# Mutating a minibinder against a methylated-DNA methyltransferase

The target was methylated-DNA--[protein]-cysteine S-methyltransferase from Sphingomonadales.

Target sequence: MCAVPATARIETPIGMIELVAVGDALTSVRIFPETGNEWAHRQNSALECAVDQMRAYFAGQRKFFDLPLESAASQEAHQMRCAIAAIPFGETATYGAVAQRVGTIPRAIGQACKINPFPIIIPCHRVISSSGREYYSAGAGPETKAWLIDFEAVHSHGIRTRLL

Starting binder: SAKIKINEYPYSVIVDGNGLIYVSDGRRILVVPEKMKLSEEEAEEIRRSMEKRLEEMKEKAPSLTEENVEEILKALDELLEKAKKQ

The predicted pose of the binder on its target:
Amino acid sequence: MCAVPATARIETPIGMIELVAVGDALTSVRIFPETGNEWAHRQNSALECAVDQMRAYFAGQRKFFDLPLESAASQEAHQMRCAIAAIPFGETATYGAVAQRVGTIPRAIGQACKINPFPIIIPCHRVISSSGREYYSAGAGPETKAWLIDFEAVHSHGIRTRLL
Amino acid sequence: SAKIKINEYPYSVIVDGNGLIYVSDGRRILVVPEKMKLSEEEAEEIRRSMEKRLEEMKEKAPSLTEENVEEILKALDELLEKAKKQ
């Protein structure tokens, strides 16, 4: 017997966010920069929890996520996911700093961010380049990343500190 | 340096000397960093979620003992009190 996917699309300031759950875990989050209508297909308690937390995040009322996620493919991938998750709301860390915490190289952190199936929840937008050139594989790319960083700075410190 | 480090895949617990608390059962990842500012309600939610996670993991991860859970929760309580005073 196979569990069937449940899907929701919700409207947010960065576009439509699609959340998918199978069984008792979230399996993907995708950001579509275009606007559209909200919808949901099939009821699923993990999906409902994820939608609630995601809405609270964009309302500025939640700074952390507590959600069941599909397991990483390996212990190394899990460790990188955890290191990224440890970057606090409203803070950033360089690829090098995150890599040092894991005991790996910056390119491995970059790849982990590129393939991250749970953007926002696993906050790869908080991992920044020391060279000034930014990368982001979700939403509208670097523009979405910049928005998320600024949003979190505003809700953490009350004003933009990097732009003022 | 970590004060507590348990790594029994998929279970992972780190209590860092700098005030980071990390708990994962491979699916859920709960992190309380030192610099987090929290309301009373947010701190209570984190406390409940962390305790529930640790109790569930204790059933499945032999390296996570009752003594370890007590130490982790004590460290969490101290961190959450600090986070509420921001």

All structures and outcomes here were computational predictions, and none was checked by experiment.

## 1. p.Ile29Val

Binder Ile29, on the fourth strand, rested against Arg81 and Cys82 of a target helix. Shortening it to valine was predicted to weaken binding. The mutant could not be placed reliably on the target, so its contacts were unknown, but isoleucine's extra carbon may have been needed to fill this spot. Ile29 stayed.

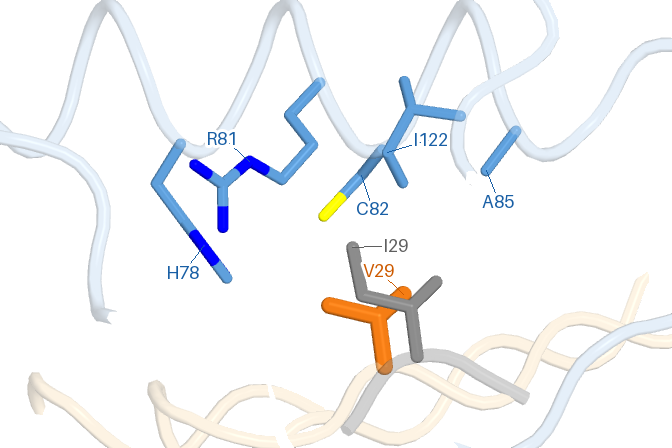
p.Ile29Val near target Arg81 and Cys82, with the old side chain gray, the new one orange and target residues blue. Each close-up shows one of several predicted models, with close polar atoms joined by dashes; the text counts only contacts that most of the models share.

## 2. p.Leu30Asn

Next along the strand, binder Leu30 lay against target Asp66. Asparagine was predicted to strengthen binding greatly, and this became the best design so far. Asn30 hydrogen-bonded to Asp66, probably suiting the carboxylate much better than a greasy leucine had. Binder Ile29 also reached target Ala85, and binder Met36 met target Phe64, although binder Lys37 lost its hydrogen bond to target Lys63.

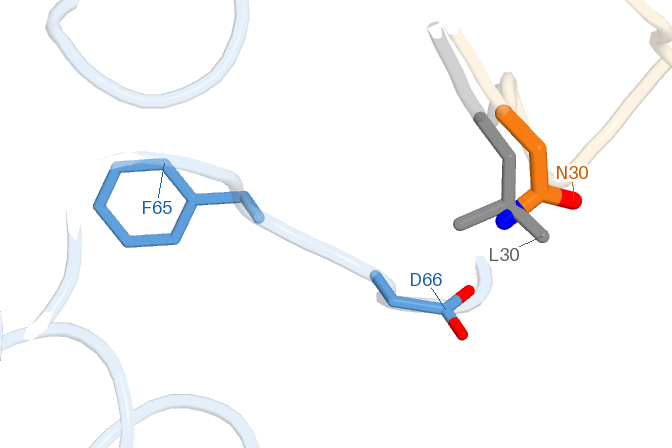
p.Leu30Asn with target Phe65 and Asp66.

## 3. p.Ser12Asp

Ser12, on the binder's second strand, only grazed target His78. Aspartate was predicted to be tolerated, without benefit, and was not kept. It brushed target His78 and Gln79, apparently too lightly for its charge to matter.

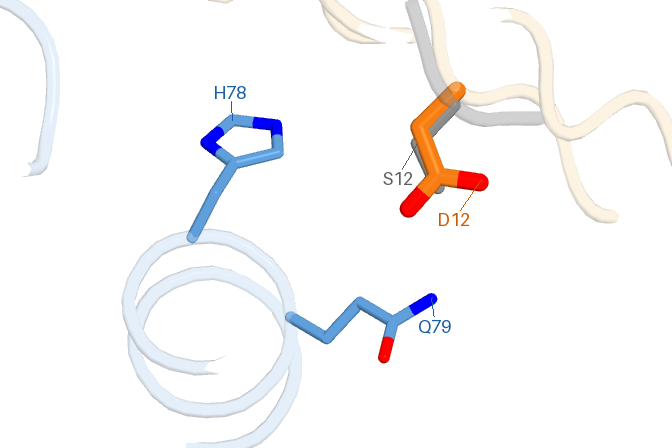
p.Ser12Asp with target His78 and Gln79.

## 4. p.Arg28Ala and p.Ile29Thr

Binder loop residue Arg28 formed a salt bridge and a hydrogen bond with target Asp66 and lay along Leu67 and Pro68. Binder Ile29 covered target Arg81, Cys82 and Ala85. Together, the mutations were expected to hurt badly, and both were dropped. No dependable pose emerged. Removing a charged anchor and shrinking a hydrophobic one were both plausible causes, and their shares could not be separated.

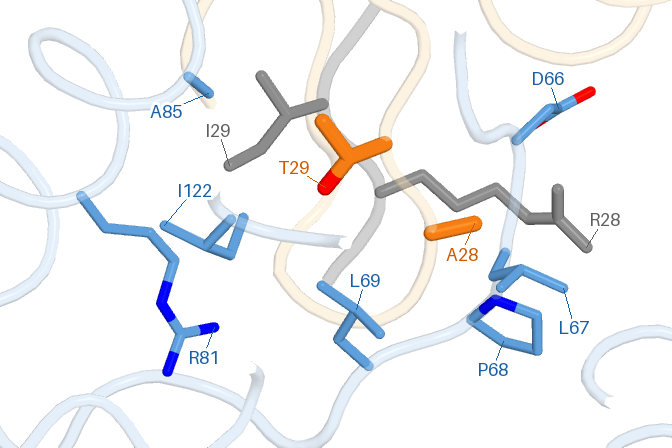
p.Arg28Ala and p.Ile29Thr with target Asp66, Leu67, Pro68, Arg81 and Ala85.

## 5. p.Tyr22Arg and p.Ala83Val

Tyr22, on the binder's third strand, leaned on target Cys82, while Ala83, in the binder's second helix, had no lasting target contact. The pair was predicted to be advantageous, and both were carried forward. Arg22 still touched Cys82, and Val83 remained out of contact. Binder Glu42 and Glu45 settled against target Phe64, while binder Met36 moved from there to target Phe89. These shifts did not reveal which mutation helped.

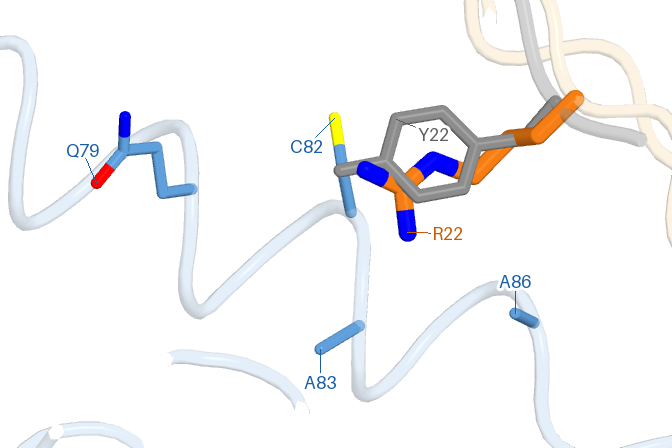
p.Tyr22Arg with target Gln79, Cys82, Ala83 and Ala86.

## 6. p.Arg53Asn

From the binder's first helix, Arg53 made a salt bridge to target Asp66. The prediction for asparagine was weaker binding, so arginine stayed. Asn53 held no steady contact, and binder Arg28 slipped off target Pro68 to pack against Asp66. Losing positive charge near that aspartate may have contributed.

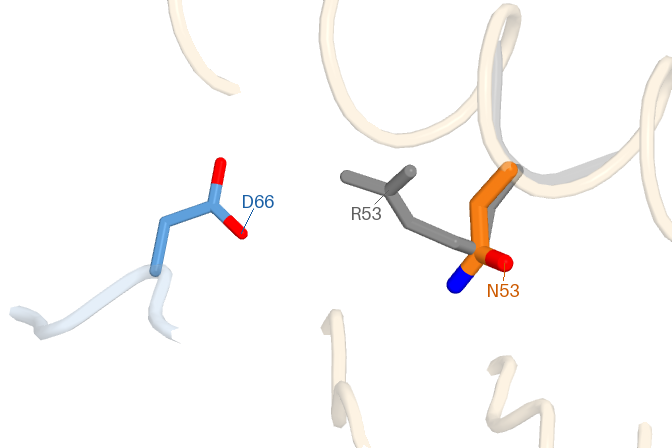
p.Arg53Asn with target Asp66.

## 7. p.Pro33Asn

Binder Pro33, on the fourth strand, now made only glancing contact with target Pro88. Asparagine was expected to help a great deal, giving a new best design so far. Asn33 packed against Pro88 and hydrogen-bonded to the backbone of target Ala86. Binder Met36 moved onto Pro88 too, and binder Leu38 reached target Phe64.

The gain came even though binder Arg53 lost its salt bridge to target Asp66 and binder Glu45 approached that like charge. Replacing rigid proline with a small polar residue may have let this stretch settle better.

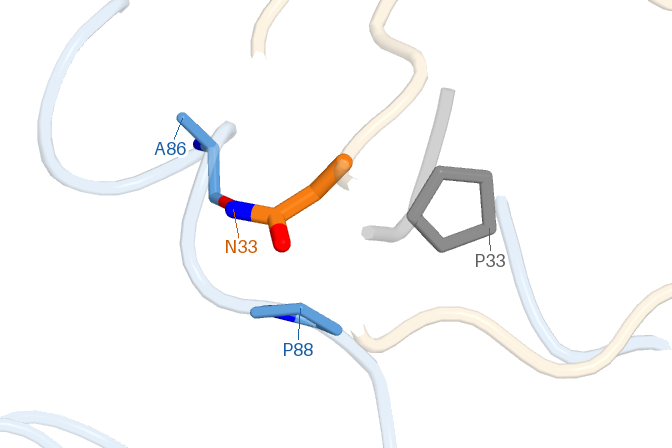
p.Pro33Asn with target Ala86 and Pro88.

## 8. p.Asn33Leu

This mutant replaced binder Asn33, which touched target Ala86 and Pro88, with a hydrophobic residue of similar size. It was predicted to be severely damaging and was discarded. The complex had no trustworthy pose, but leucine's branched, nonpolar tip may have fitted poorly beside the target's polar backbone.

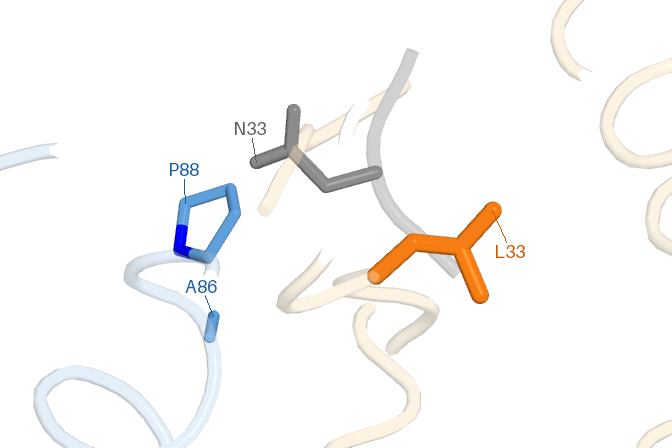
p.Asn33Leu laid onto the earlier design's pose, with target Ala86 and Pro88.

## 9. p.Ser24Asp

Ser24, on the binder's third strand, hydrogen-bonded to target His78. Aspartate left predicted binding about level, so serine remained. The new side chain kept a hydrogen bond to His78 and also packed against it, suggesting that either polar group could serve. Elsewhere, a hydrogen bond from binder Asn7 to target Gln79 disappeared.

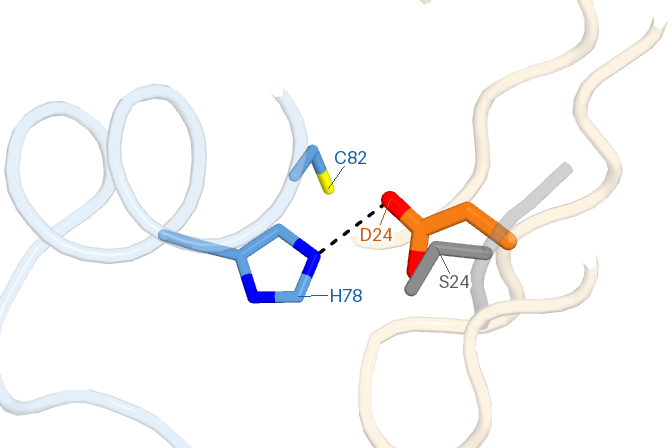
p.Ser24Asp with target His78 and Cys82.

## 10. p.Leu38Val and p.Glu42Asp

Binder Leu38, in a loop, and Glu42, in the first helix, both touched target Phe64. Shortening the two was expected neither to help nor to hurt, and neither mutation was adopted. Val38 lost the ring while Asp42 kept it, so the remaining neighbours probably covered Phe64 well enough.

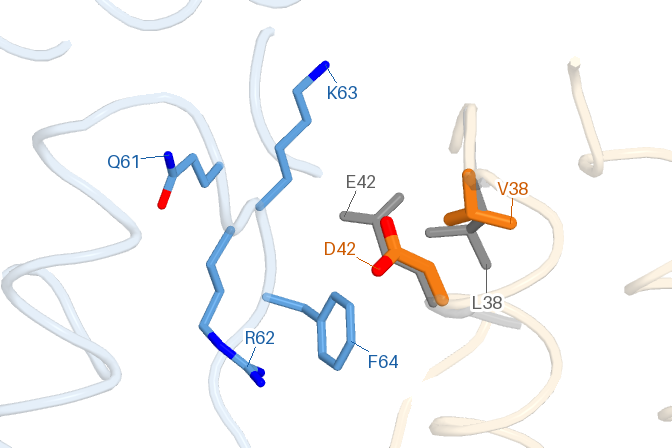
p.Leu38Val and p.Glu42Asp with target Arg62, Lys63 and Phe64.

## 11. p.Val31Phe

On the fourth strand, binder Val31 sat against target Ala86. Phenylalanine was predicted to be tolerated but no better, and valine stayed. The ring spread across target Ala85, Ala86 and Pro88, and binder Arg53 regained its salt bridge. However, binder Asn33 lost its hydrogen bond and binder Leu38 left target Phe64, so gains and losses may have cancelled.

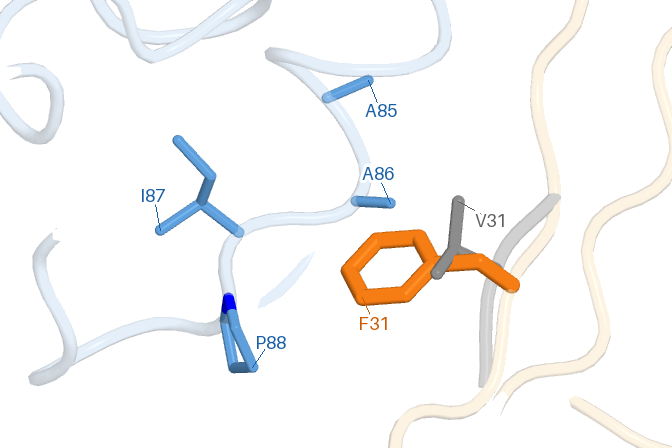
p.Val31Phe with target Ala85, Ala86, Ile87 and Pro88.

## 12. p.Lys85Arg

Near the binder's C-terminus, Lys85 lay close to another positive charge, target Lys63. Arginine was predicted to make no real difference and was set aside. It had no persistent target contact, which suggested that the original repulsion cost little.

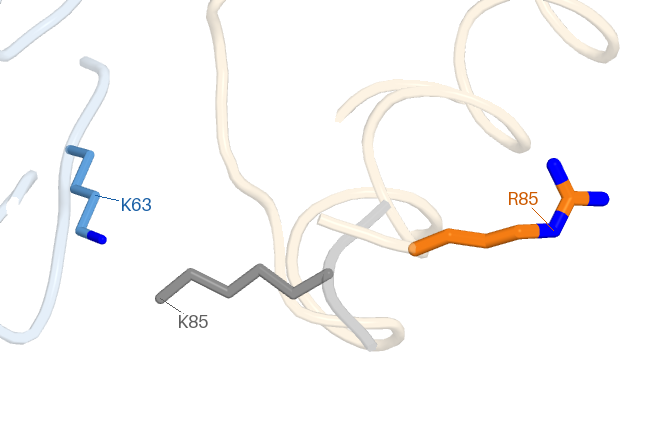
p.Lys85Arg with target Lys63.

## 13. p.Leu20Met

Binder Leu20, on the third strand, just skimmed target Ala86. Predicted binding hardly moved with methionine, so leucine was retained. Met20 made no stable contact, and binder Asn33 again lost its hydrogen bond to Ala86. Neither interaction appeared essential.

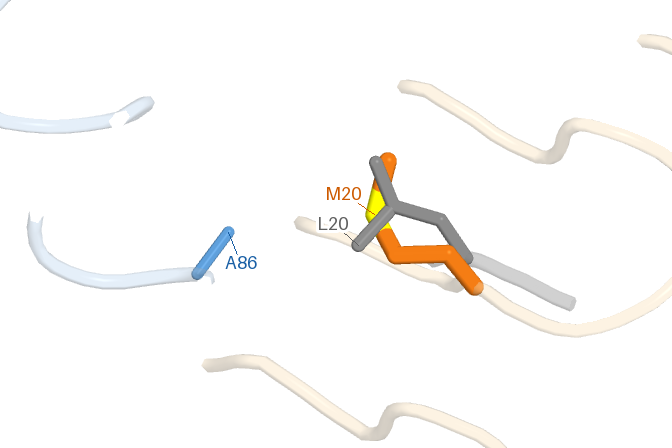
p.Leu20Met with target Ala86.

## 14. p.Arg22Met

Binder Arg22 rested on target Cys82. Methionine was predicted to be neutral and was not carried forward. It touched the same cysteine, implying that a long side chain could do this job without a positive charge.

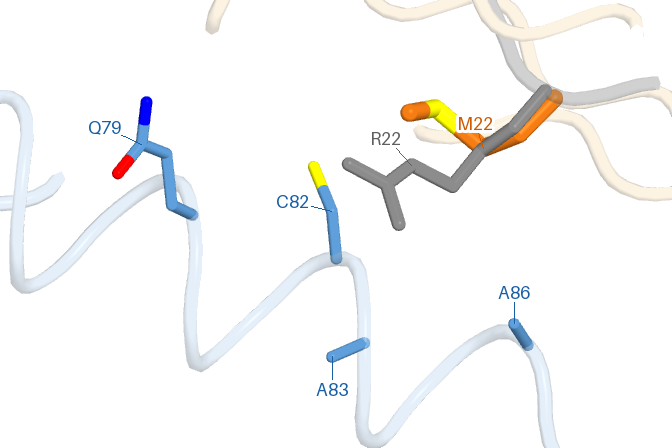
p.Arg22Met with target Gln79, Cys82, Ala83 and Ala86.

## 15. p.Leu20Val and p.Ser24Gly

Both mutations trimmed the binder's third strand, where Leu20 grazed target Ala86 and Ser24 hydrogen-bonded to target His78. The combination was predicted to weaken binding sharply and was rejected. Neither new residue held a contact, and binder Asn7, Tyr9 and Leu38 lost interactions too, though binder Glu42 gained a salt bridge to target Lys63. Glycine could have both removed the His78 bond and loosened the strand, but a contribution from Val20 could not be excluded.

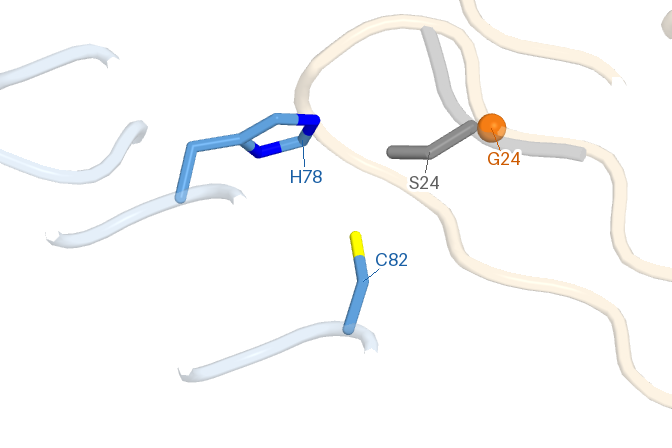
p.Ser24Gly with target His78 and Cys82.

## 16. p.Asn33Ser

Binder Asn33 still bonded to target Ala86 and packed against Pro88. Serine was predicted to be tolerated, with no gain, so asparagine stayed. Ser33 lacked the hydrogen bond and only brushed Pro88. Considering proline and leucine as well, being small and polar seemed to matter more here than that particular bond.

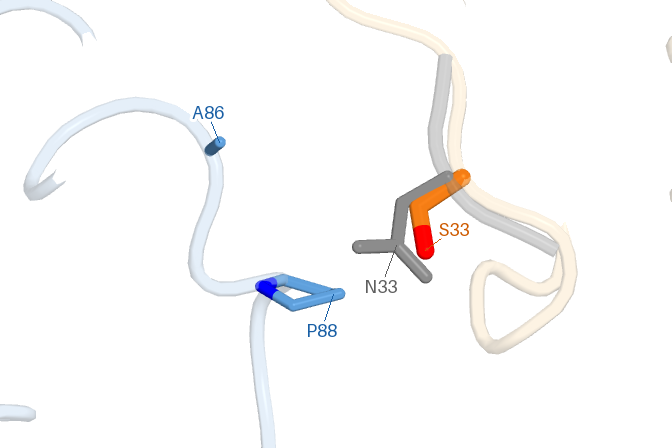
p.Asn33Ser with target Ala86 and Pro88.

## 17. p.Tyr9Gln

Binder loop residue Tyr9 hydrogen-bonded to the backbone of target Ala72 and lay across Ser74, Gln75 and His78. Glutamine was expected to leave binding much as it was, and was not adopted. Gln9 kept only Gln75, while binder Ile29 picked up target His78. The contacts did not clearly explain why losing the ring cost so little.

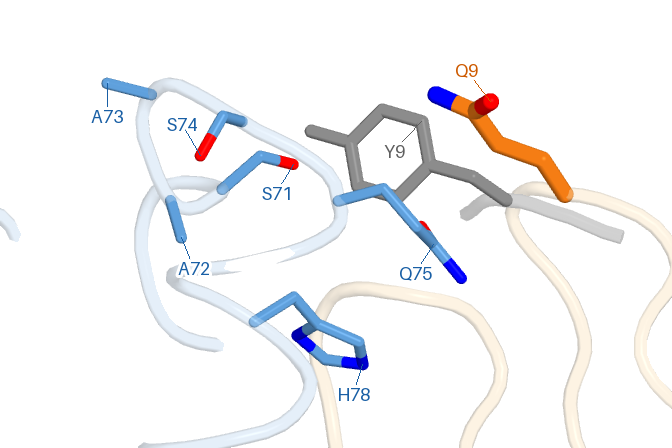
p.Tyr9Gln with target Ala72, Ser74, Gln75 and His78.

## What this target wants from a binder

The best design overall was mutant 7, carrying p.Tyr22Arg, p.Leu30Asn, p.Pro33Asn and p.Ala83Val. It had a confidently modelled interface and was predicted to bind far more strongly than the starting binder.

Final binder: SAKIKINEYPYSVIVDGNGLIRVSDGRRINVVNEKMKLSEEEAEEIRRSMEKRLEEMKEKAPSLTEENVEEILKALDELLEKVKKQ

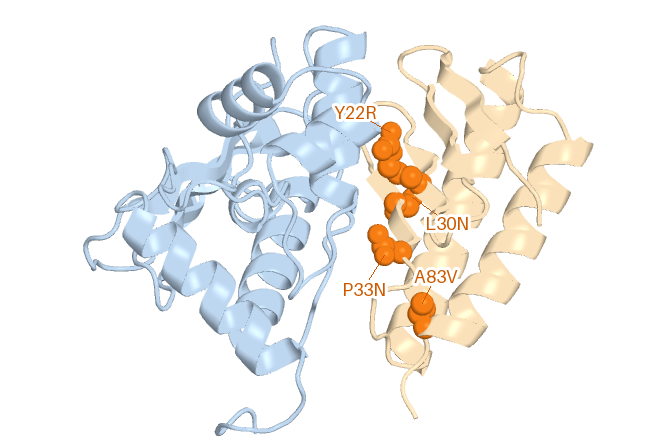
The final complex, with the target pale blue, the binder pale orange and side chains that differ from the start as orange spheres.

The predictions favored polar and positive partners around target Asp66. Binder Asn30 was the clearest example, joined by Arg28 and Ser49, and Arg53 was preferred to asparagine when tested. Beside these, binder Arg27 paired with target Asp24 and bonded to the backbone of target Leu69, though it was never mutated.

Along the target helix, the predictions favored a full isoleucine at binder position 29, against target Arg81, Cys82 and Ala85. Binder position 24 accepted serine or aspartate as a partner for target His78, and position 22 accepted arginine or methionine over target Cys82. Near target Ala86 and Pro88, binder position 33 did best with a small polar residue, asparagine or serine.

Target Phe64 was covered by binder Leu38, Glu42, Glu45 and Ile46, with some slack, and binder positions 9, 12, 31 and 85 tolerated the substitutions tried. The choices to avoid, by these predictions, were leucine at binder position 30, proline or leucine at 33, valine at 29, and the paired truncations at 28 and 29 or at 20 and 24.